Side-chain swaps in a nanobody against a Clostridium dUTPase family protein

Acidic side chains and exposed backbone are both well served by water, so a binder that covers them has to replace the interactions it displaces. That was the problem at this site on a dUTPase family protein from Clostridium, where carboxylate-bearing helices lay beside a loop of mixed polar and nonpolar residues. Every verdict on binding here came from a calculation on a predicted structure, and nothing was measured.

Target sequence: MFVNDLFKEQKEFDEKLRINPELTEYKIKARKNLELHVKLSDLANATQCFAYTEDVLPSINDTTIFSKYLDCLRQVLSIGITNHYDNLAELFAQPTEDCLSDQFLNLYIDINDLIISRSEDHFKTLFEDLLTLGSTLGFSEDKIKGGLEKTFN

Starting nanobody sequence: DVQLVESGGGLVQAGGSLRLSCAASGFTFSKAVMYWGRQAPGKGREWVSFITTKSGKTAYASSVKGRFTISRDNAKNTLYLQMNNLKPEDTALYYCAKRSRIFGRRHESWGQGTQVTVSS

Predicted structure:
């Protein structure tokens, strides 16, 4: 997936945000990281991928799952801009045999790895694992790009 | 110790073909997701192709799709990259890599690489 234009559109979107003037840049970055955890958990809730008891029957809405997935992608784009990783050209949804719940666990680890040890490699890992999750959820590259473009307008 | 040894590089004219090999040792090859990557002079590393374990699912960078074919021989612990219709922009150091997760963290092991030079 080519990501250059996505970073450009997200940057334009972020420049229009009304930011709390009492927050330092450091605190804004910290809150962006926390919000990614929240958005990832919202997506996990939408999929019910953590259910393991017989008492819970998942109520699944593909439109809601897709909306929550795009929320995660936009947050990762925004974090990449803040950390100056917006020069990346192409990233890949990598083939995987991991189940959905294991992919979520890996994503939580990826977020924390980026927080603890900020690097382009950790950011690429997070972004590519999120693209891989989209493939597991059945979202095509064209569907994802089309959905993101609608959210920028 | 994980060892990845690439071979099969060389000088080739544009439109030509090469087949790269990667001999793997020090891990269970059949359980590893394997990669080819490349690095052109003065540029960053880029991913070329991936192949999964049992299902053998593959993916390719858009710049090489339809020209390159990744394959693996689990009995010989060998990864392959068939490169057809080579272009000057394919000139790079080509390396194989193993991706794993250690306690959920992504870890990559890389070979030393084999040089491919495509003349016009």

Residues were numbered sequentially along each chain, with no antibody scheme. At the start, the binder's CDR2, with help from CDR1, CDR3 and the framework, met the target loop from Glu90 to Glu97, while CDR3 arginines reached the helices. Each mutant was made from, and compared with, the best design so far, called the parent.

The first mutant combined K57W in CDR2 with R101N and R105N in CDR3, and it ranked worse. In the parent, Arg101 formed salt bridges with target Asp110 and Asp129, Arg105 paired with target Asp113, and Lys57 only grazed target Pro95. The mutant could not be placed reliably. Losing the charge pairs was a plausible cause, though the swaps could not be judged separately.

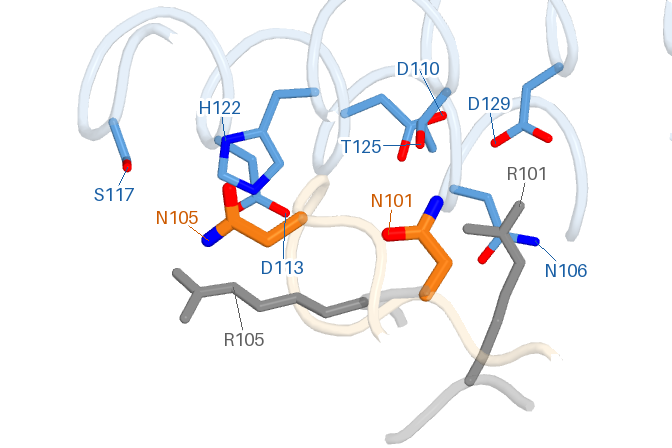
R101N and R105N laid onto the parent's pose near target Asp110, Asp113 and Asp129, with old side chains gray, new ones orange and target residues blue. Throughout, dashed lines are the polar contacts of just the one model drawn; a bond that most other predictions lack is treated as absent in the text.

F103G in CDR3 ranked better and became the parent. The phenylalanine had made only glancing contact with target Ile109, as did the glycine. Elsewhere, binder Ser62 gained a backbone hydrogen bond to target Glu90, and binder Thr53 lost its hydrogen bond to target Glu97. The ring apparently contributed little, and glycine may have let CDR3 settle more easily.

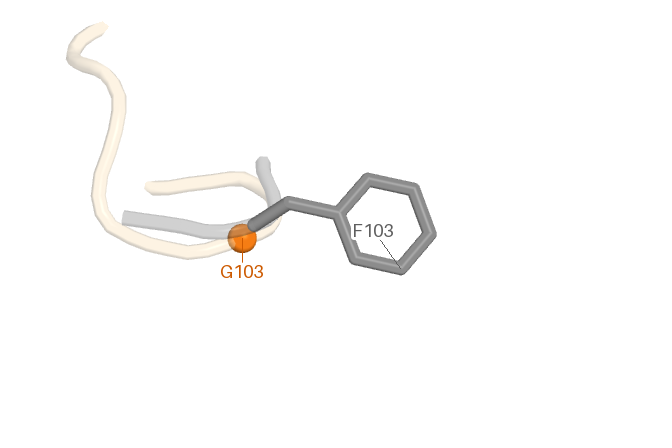
F103G, with no target residue near enough to be drawn.

With R105T, the design ranked far worse. Binder Arg105 had rested against target Ile109 and Asp113, forming a salt bridge with the latter, and the mutant had no dependable binding position. Threonine, short and neutral, probably could neither reach the carboxylate nor balance its charge.

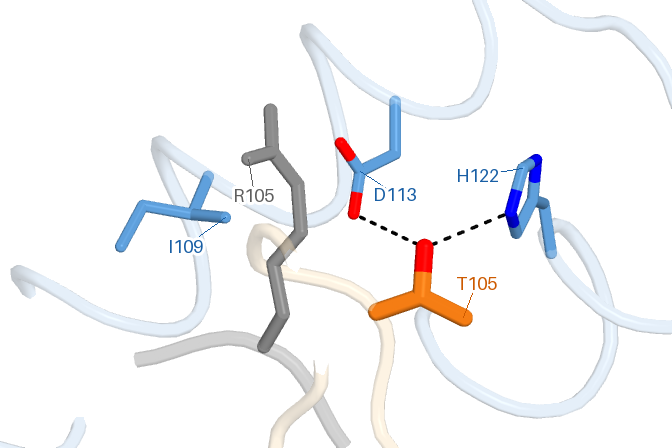
R105T beside target Ile109, Asp113 and His122.

The CDR3 swap R99V ranked better and was kept. The arginine had hydrogen-bonded to target Gln94 and paired with target Glu128, whereas valine made no consistent contact. Binder Arg106 also lost its salt bridge to target Asp129, but binder Tyr35 now lay against target Gln94 and Pro95. A smaller side chain may have allowed a closer fit to the target loop that outweighed the lost polar contacts.

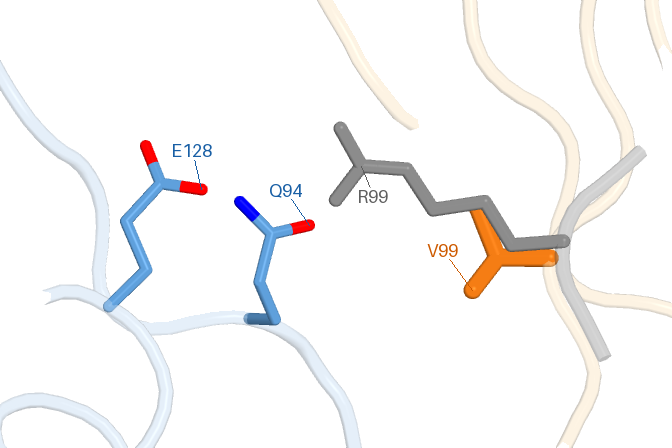
R99V with target Gln94 and Glu128.

Three CDR2 swaps, F50Q, T53G and S55T, together ranked better and were all carried forward. Binder Phe50 had leaned on target Pro95; glutamine lay against both Gln94 and Pro95 and hydrogen-bonded to the proline's backbone. Binder Ser55 had no lasting contact in the parent, while threonine bonded to target Glu97 through both backbone and side chain. Binder position 53 only skimmed Glu97 before and after.

Nearby, binder Trp47 gained contact with target Gln94, and binder Thr52 with target Thr96 and Glu97. Binder Tyr35 lost its hold on Gln94, and binder Val33 its packing against Pro95. Better hydrogen bonding along the loop likely helped, but this mutant alone could not assign the credit.

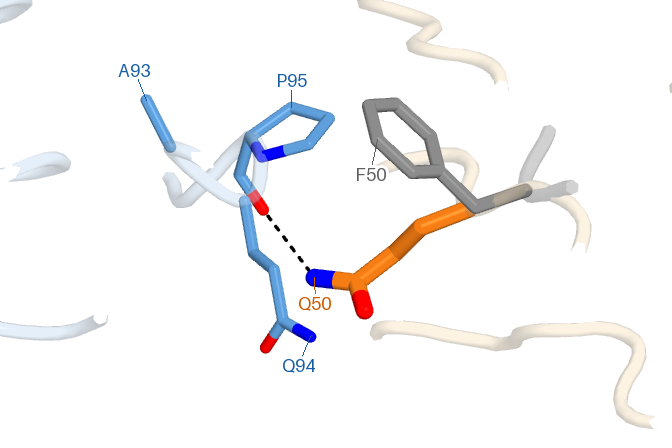
F50Q beside target Ala93, Gln94 and Pro95.

V33I in CDR1 ranked about the same and was not kept. Valine had brushed target Pro95, and isoleucine brushed Pro95 and Thr96. The extra carbon seemingly added too little contact to matter.

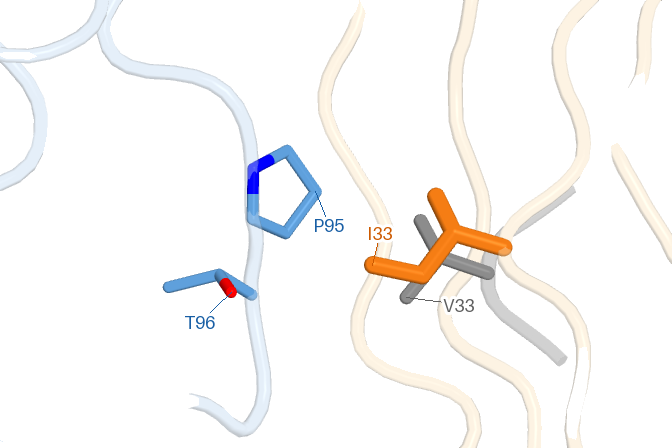
V33I near target Pro95 and Thr96.

Next came R105F, which ranked far worse. The parent's arginine still paired with target Asp113, and no convincing complex emerged with phenylalanine. Since a large ring had fared as poorly as threonine, the position appeared to need positive charge as well as reach.

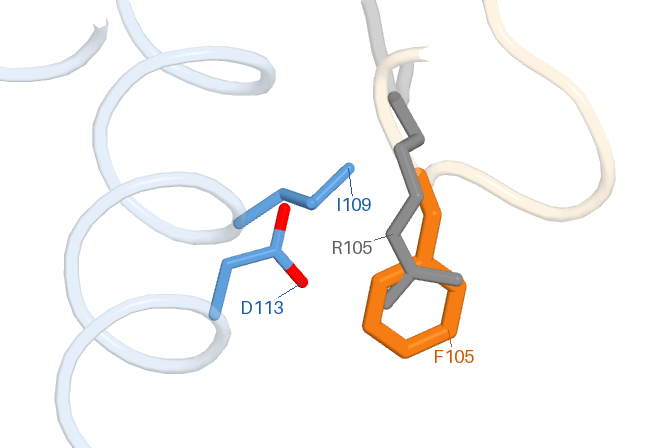
R105F with target Ile109 and Asp113.

The neighbouring swap R106H ranked far worse. In this parent, Arg106 hydrogen-bonded to target Gln94 and lay against target Thr125, touching both loop and helix. The mutant's placement was uncertain. Histidine is shorter and mostly neutral, so lost reach or lost charge could have been responsible.

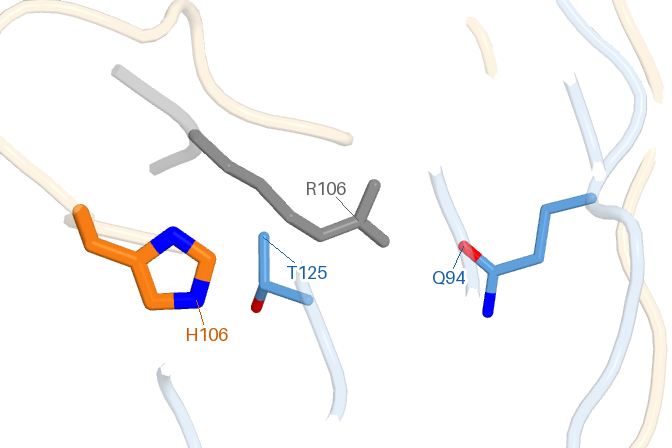
R106H laid onto the parent's pose, with target Gln94 and Thr125.

A mutant carrying R101S ranked far worse. Binder Arg101 had stretched along target Asn106 and bridged target Asp110 and Asp129, and with serine the prediction did not settle on a complex. A short hydroxyl side chain presumably could not stand in for a cation shared between carboxylates.

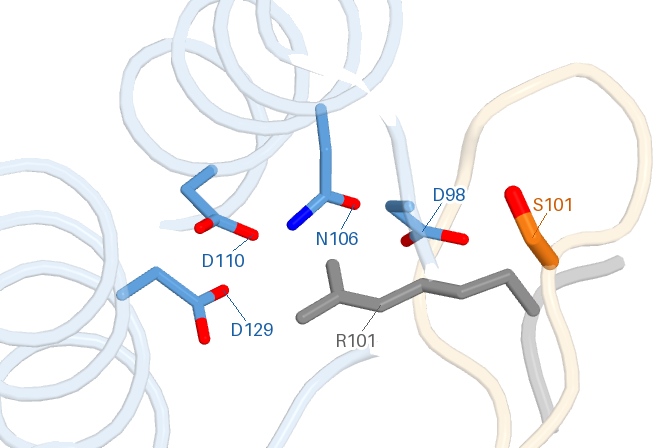
R101S among target Asp98, Asn106, Asp110 and Asp129.

Combining T52V, T55I and R101K gave a design that ranked far worse. Both binder threonines had hydrogen-bonded to target Glu97, and their replacements lacked hydroxyls. Lysine kept the charge facing target Asp110 and Asp129 but lacked arginine's broad, flat set of hydrogen-bond donors. No reliable arrangement was found, and any of these changes might have been the cause.

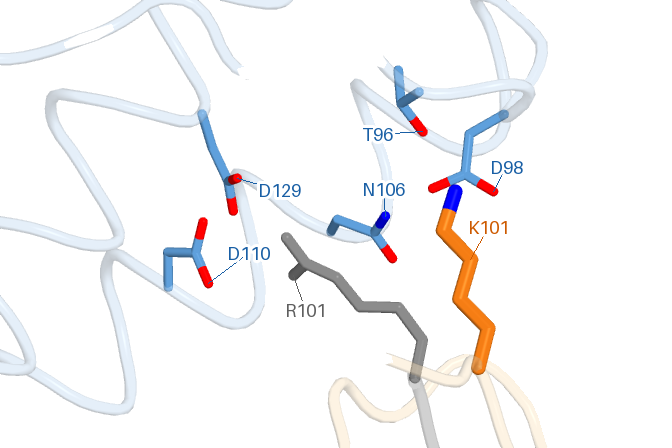
R101K laid onto the parent's pose near target Asn106, Asp110 and Asp129.

On its own, R101Q ranked far worse. Glutamine is fairly long and can donate hydrogen bonds, yet this mutant could not be positioned with confidence either. As with serine, the likely deficit was the loss of salt bridges to target Asp110 and Asp129.

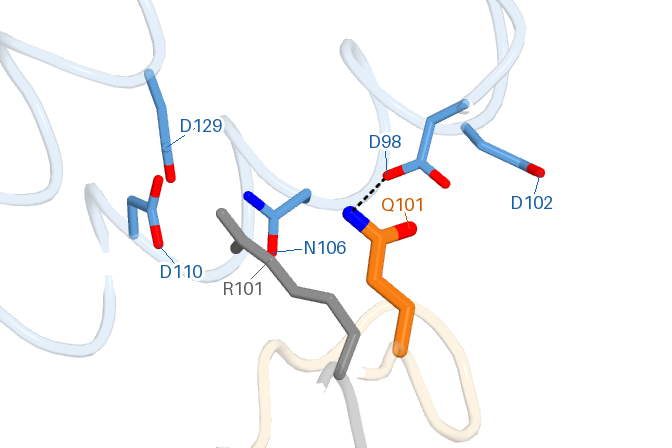
R101Q with target Asp98, Asp102, Asn106, Asp110 and Asp129.

E108D in CDR3 ranked better and became the new parent. Neither glutamate nor aspartate touched the target consistently, and binder Arg106 lost its packing against target Thr125. The contacts did not explain the gain.

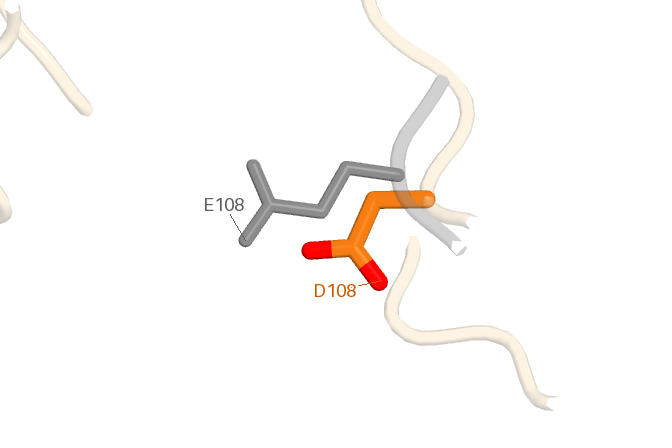
E108D, with no target residue close enough to show.

In CDR2, T52F ranked far worse. The threonine had fitted against target Pro95, Thr96 and Glu97, and the mutant had no well-defined position on the target. A phenyl ring was probably too bulky for so close an approach, though the missing hydroxyl may also have mattered.

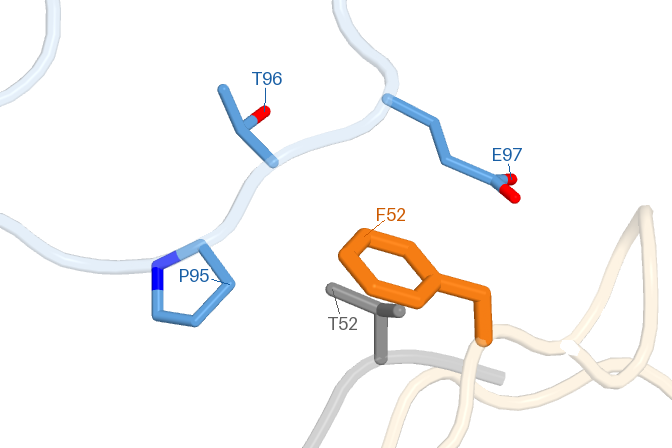
T52F beside target Pro95, Thr96 and Glu97.

K54R left the ranking essentially unchanged, and the parent kept its lysine. Both residues lay against target Glu97 and hydrogen-bonded to it through their backbone, an interaction that either long, basic residue could apparently supply.

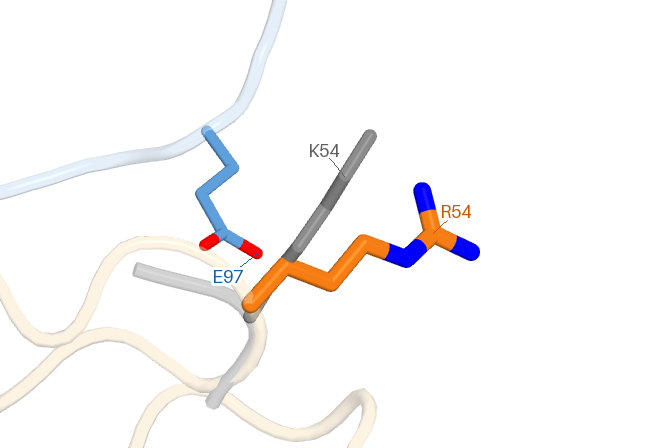
K54R next to target Glu97.

The reversion Q50F ranked far worse. Phenylalanine still covered target Gln94 and Pro95, but the hydrogen bond to the Pro95 backbone was gone. This isolated one of the earlier CDR2 swaps and suggested that binder Gln50 mattered because its amide satisfied a backbone carbonyl, which a phenyl ring could not do.

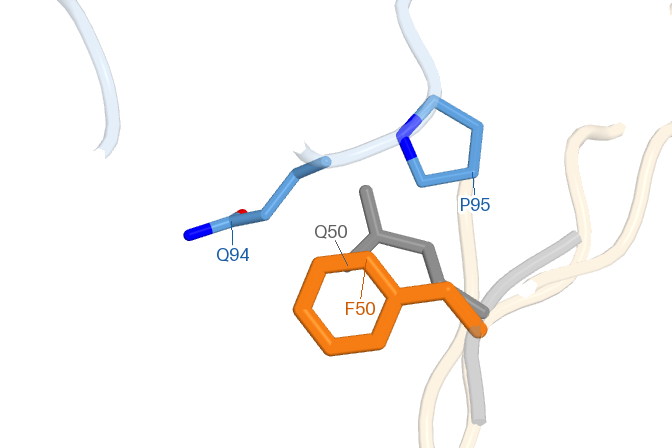
Q50F with target Gln94 and Pro95.

Together, T52H, T58F and G103L ranked far worse. In the parent, Thr52 sat against target Pro95, Thr96 and Glu97, while Thr58 and Gly103 made only marginal contact with target Pro95 and Ile109, respectively. No trustworthy complex was predicted. Crowding at binder position 52 would fit the T52F result, but all three swaps added bulk and none could be singled out.

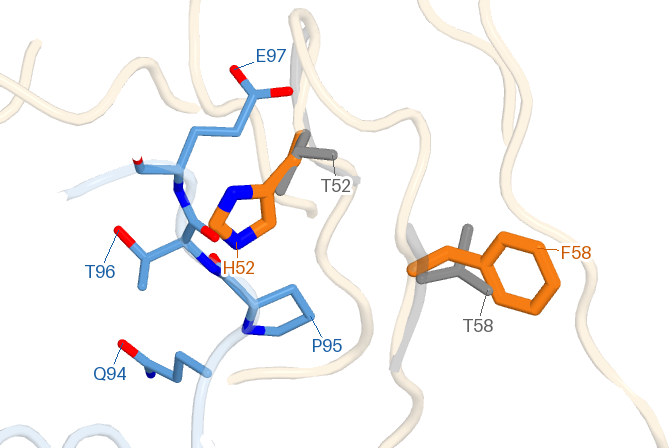
T52H and T58F laid onto the parent's pose, with target Gln94, Pro95, Thr96 and Glu97.

The best design carried F50Q, T53G, S55T, R99V, F103G and E108D. It ranked far better than the start, and its interface was predicted with confidence.

Final nanobody sequence: DVQLVESGGGLVQAGGSLRLSCAASGFTFSKAVMYWGRQAPGKGREWVSQITGKTGKTAYASSVKGRFTISRDNAKNTLYLQMNNLKPEDTALYYCAKVSRIGGRRHDSWGQGTQVTVSS

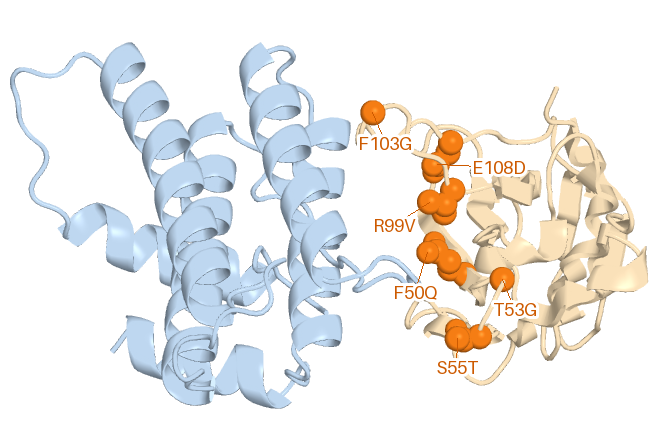
The whole final complex, with the target pale blue, the binder pale orange and side chains that differ from the start as orange spheres.

On the helices, the predictions favored arginine at binder position 101, facing target Asp110 and Asp129, and at position 105, facing target Asp113. Every neutral replacement tried alone ranked far worse, and lysine was tried only at 101, alongside other swaps. Arginine was also preferred to histidine at binder position 106, although it was not among the final design's steady contacts. Charge was not favored everywhere, since binder position 99 did better with valine.

Along the target loop, the predictions favored polar side chains that fitted closely: binder Gln50 to bond with the backbone of target Pro95, a compact Thr52 against target Pro95 to Glu97, and binder Thr55 and the backbone of position 54 to engage Glu97. The binder's framework completed the interface, with Trp47 and Ala61 against target Phe92 and Ser62 at target Phe2 and Glu90, though these positions were never varied. The changes to avoid, on this computed evidence, were neutral residues in place of binder Arg101 or Arg105, histidine at 106, a bulky ring at 52, and a side chain at 50 that covered the target's backbone without hydrogen-bonding to it.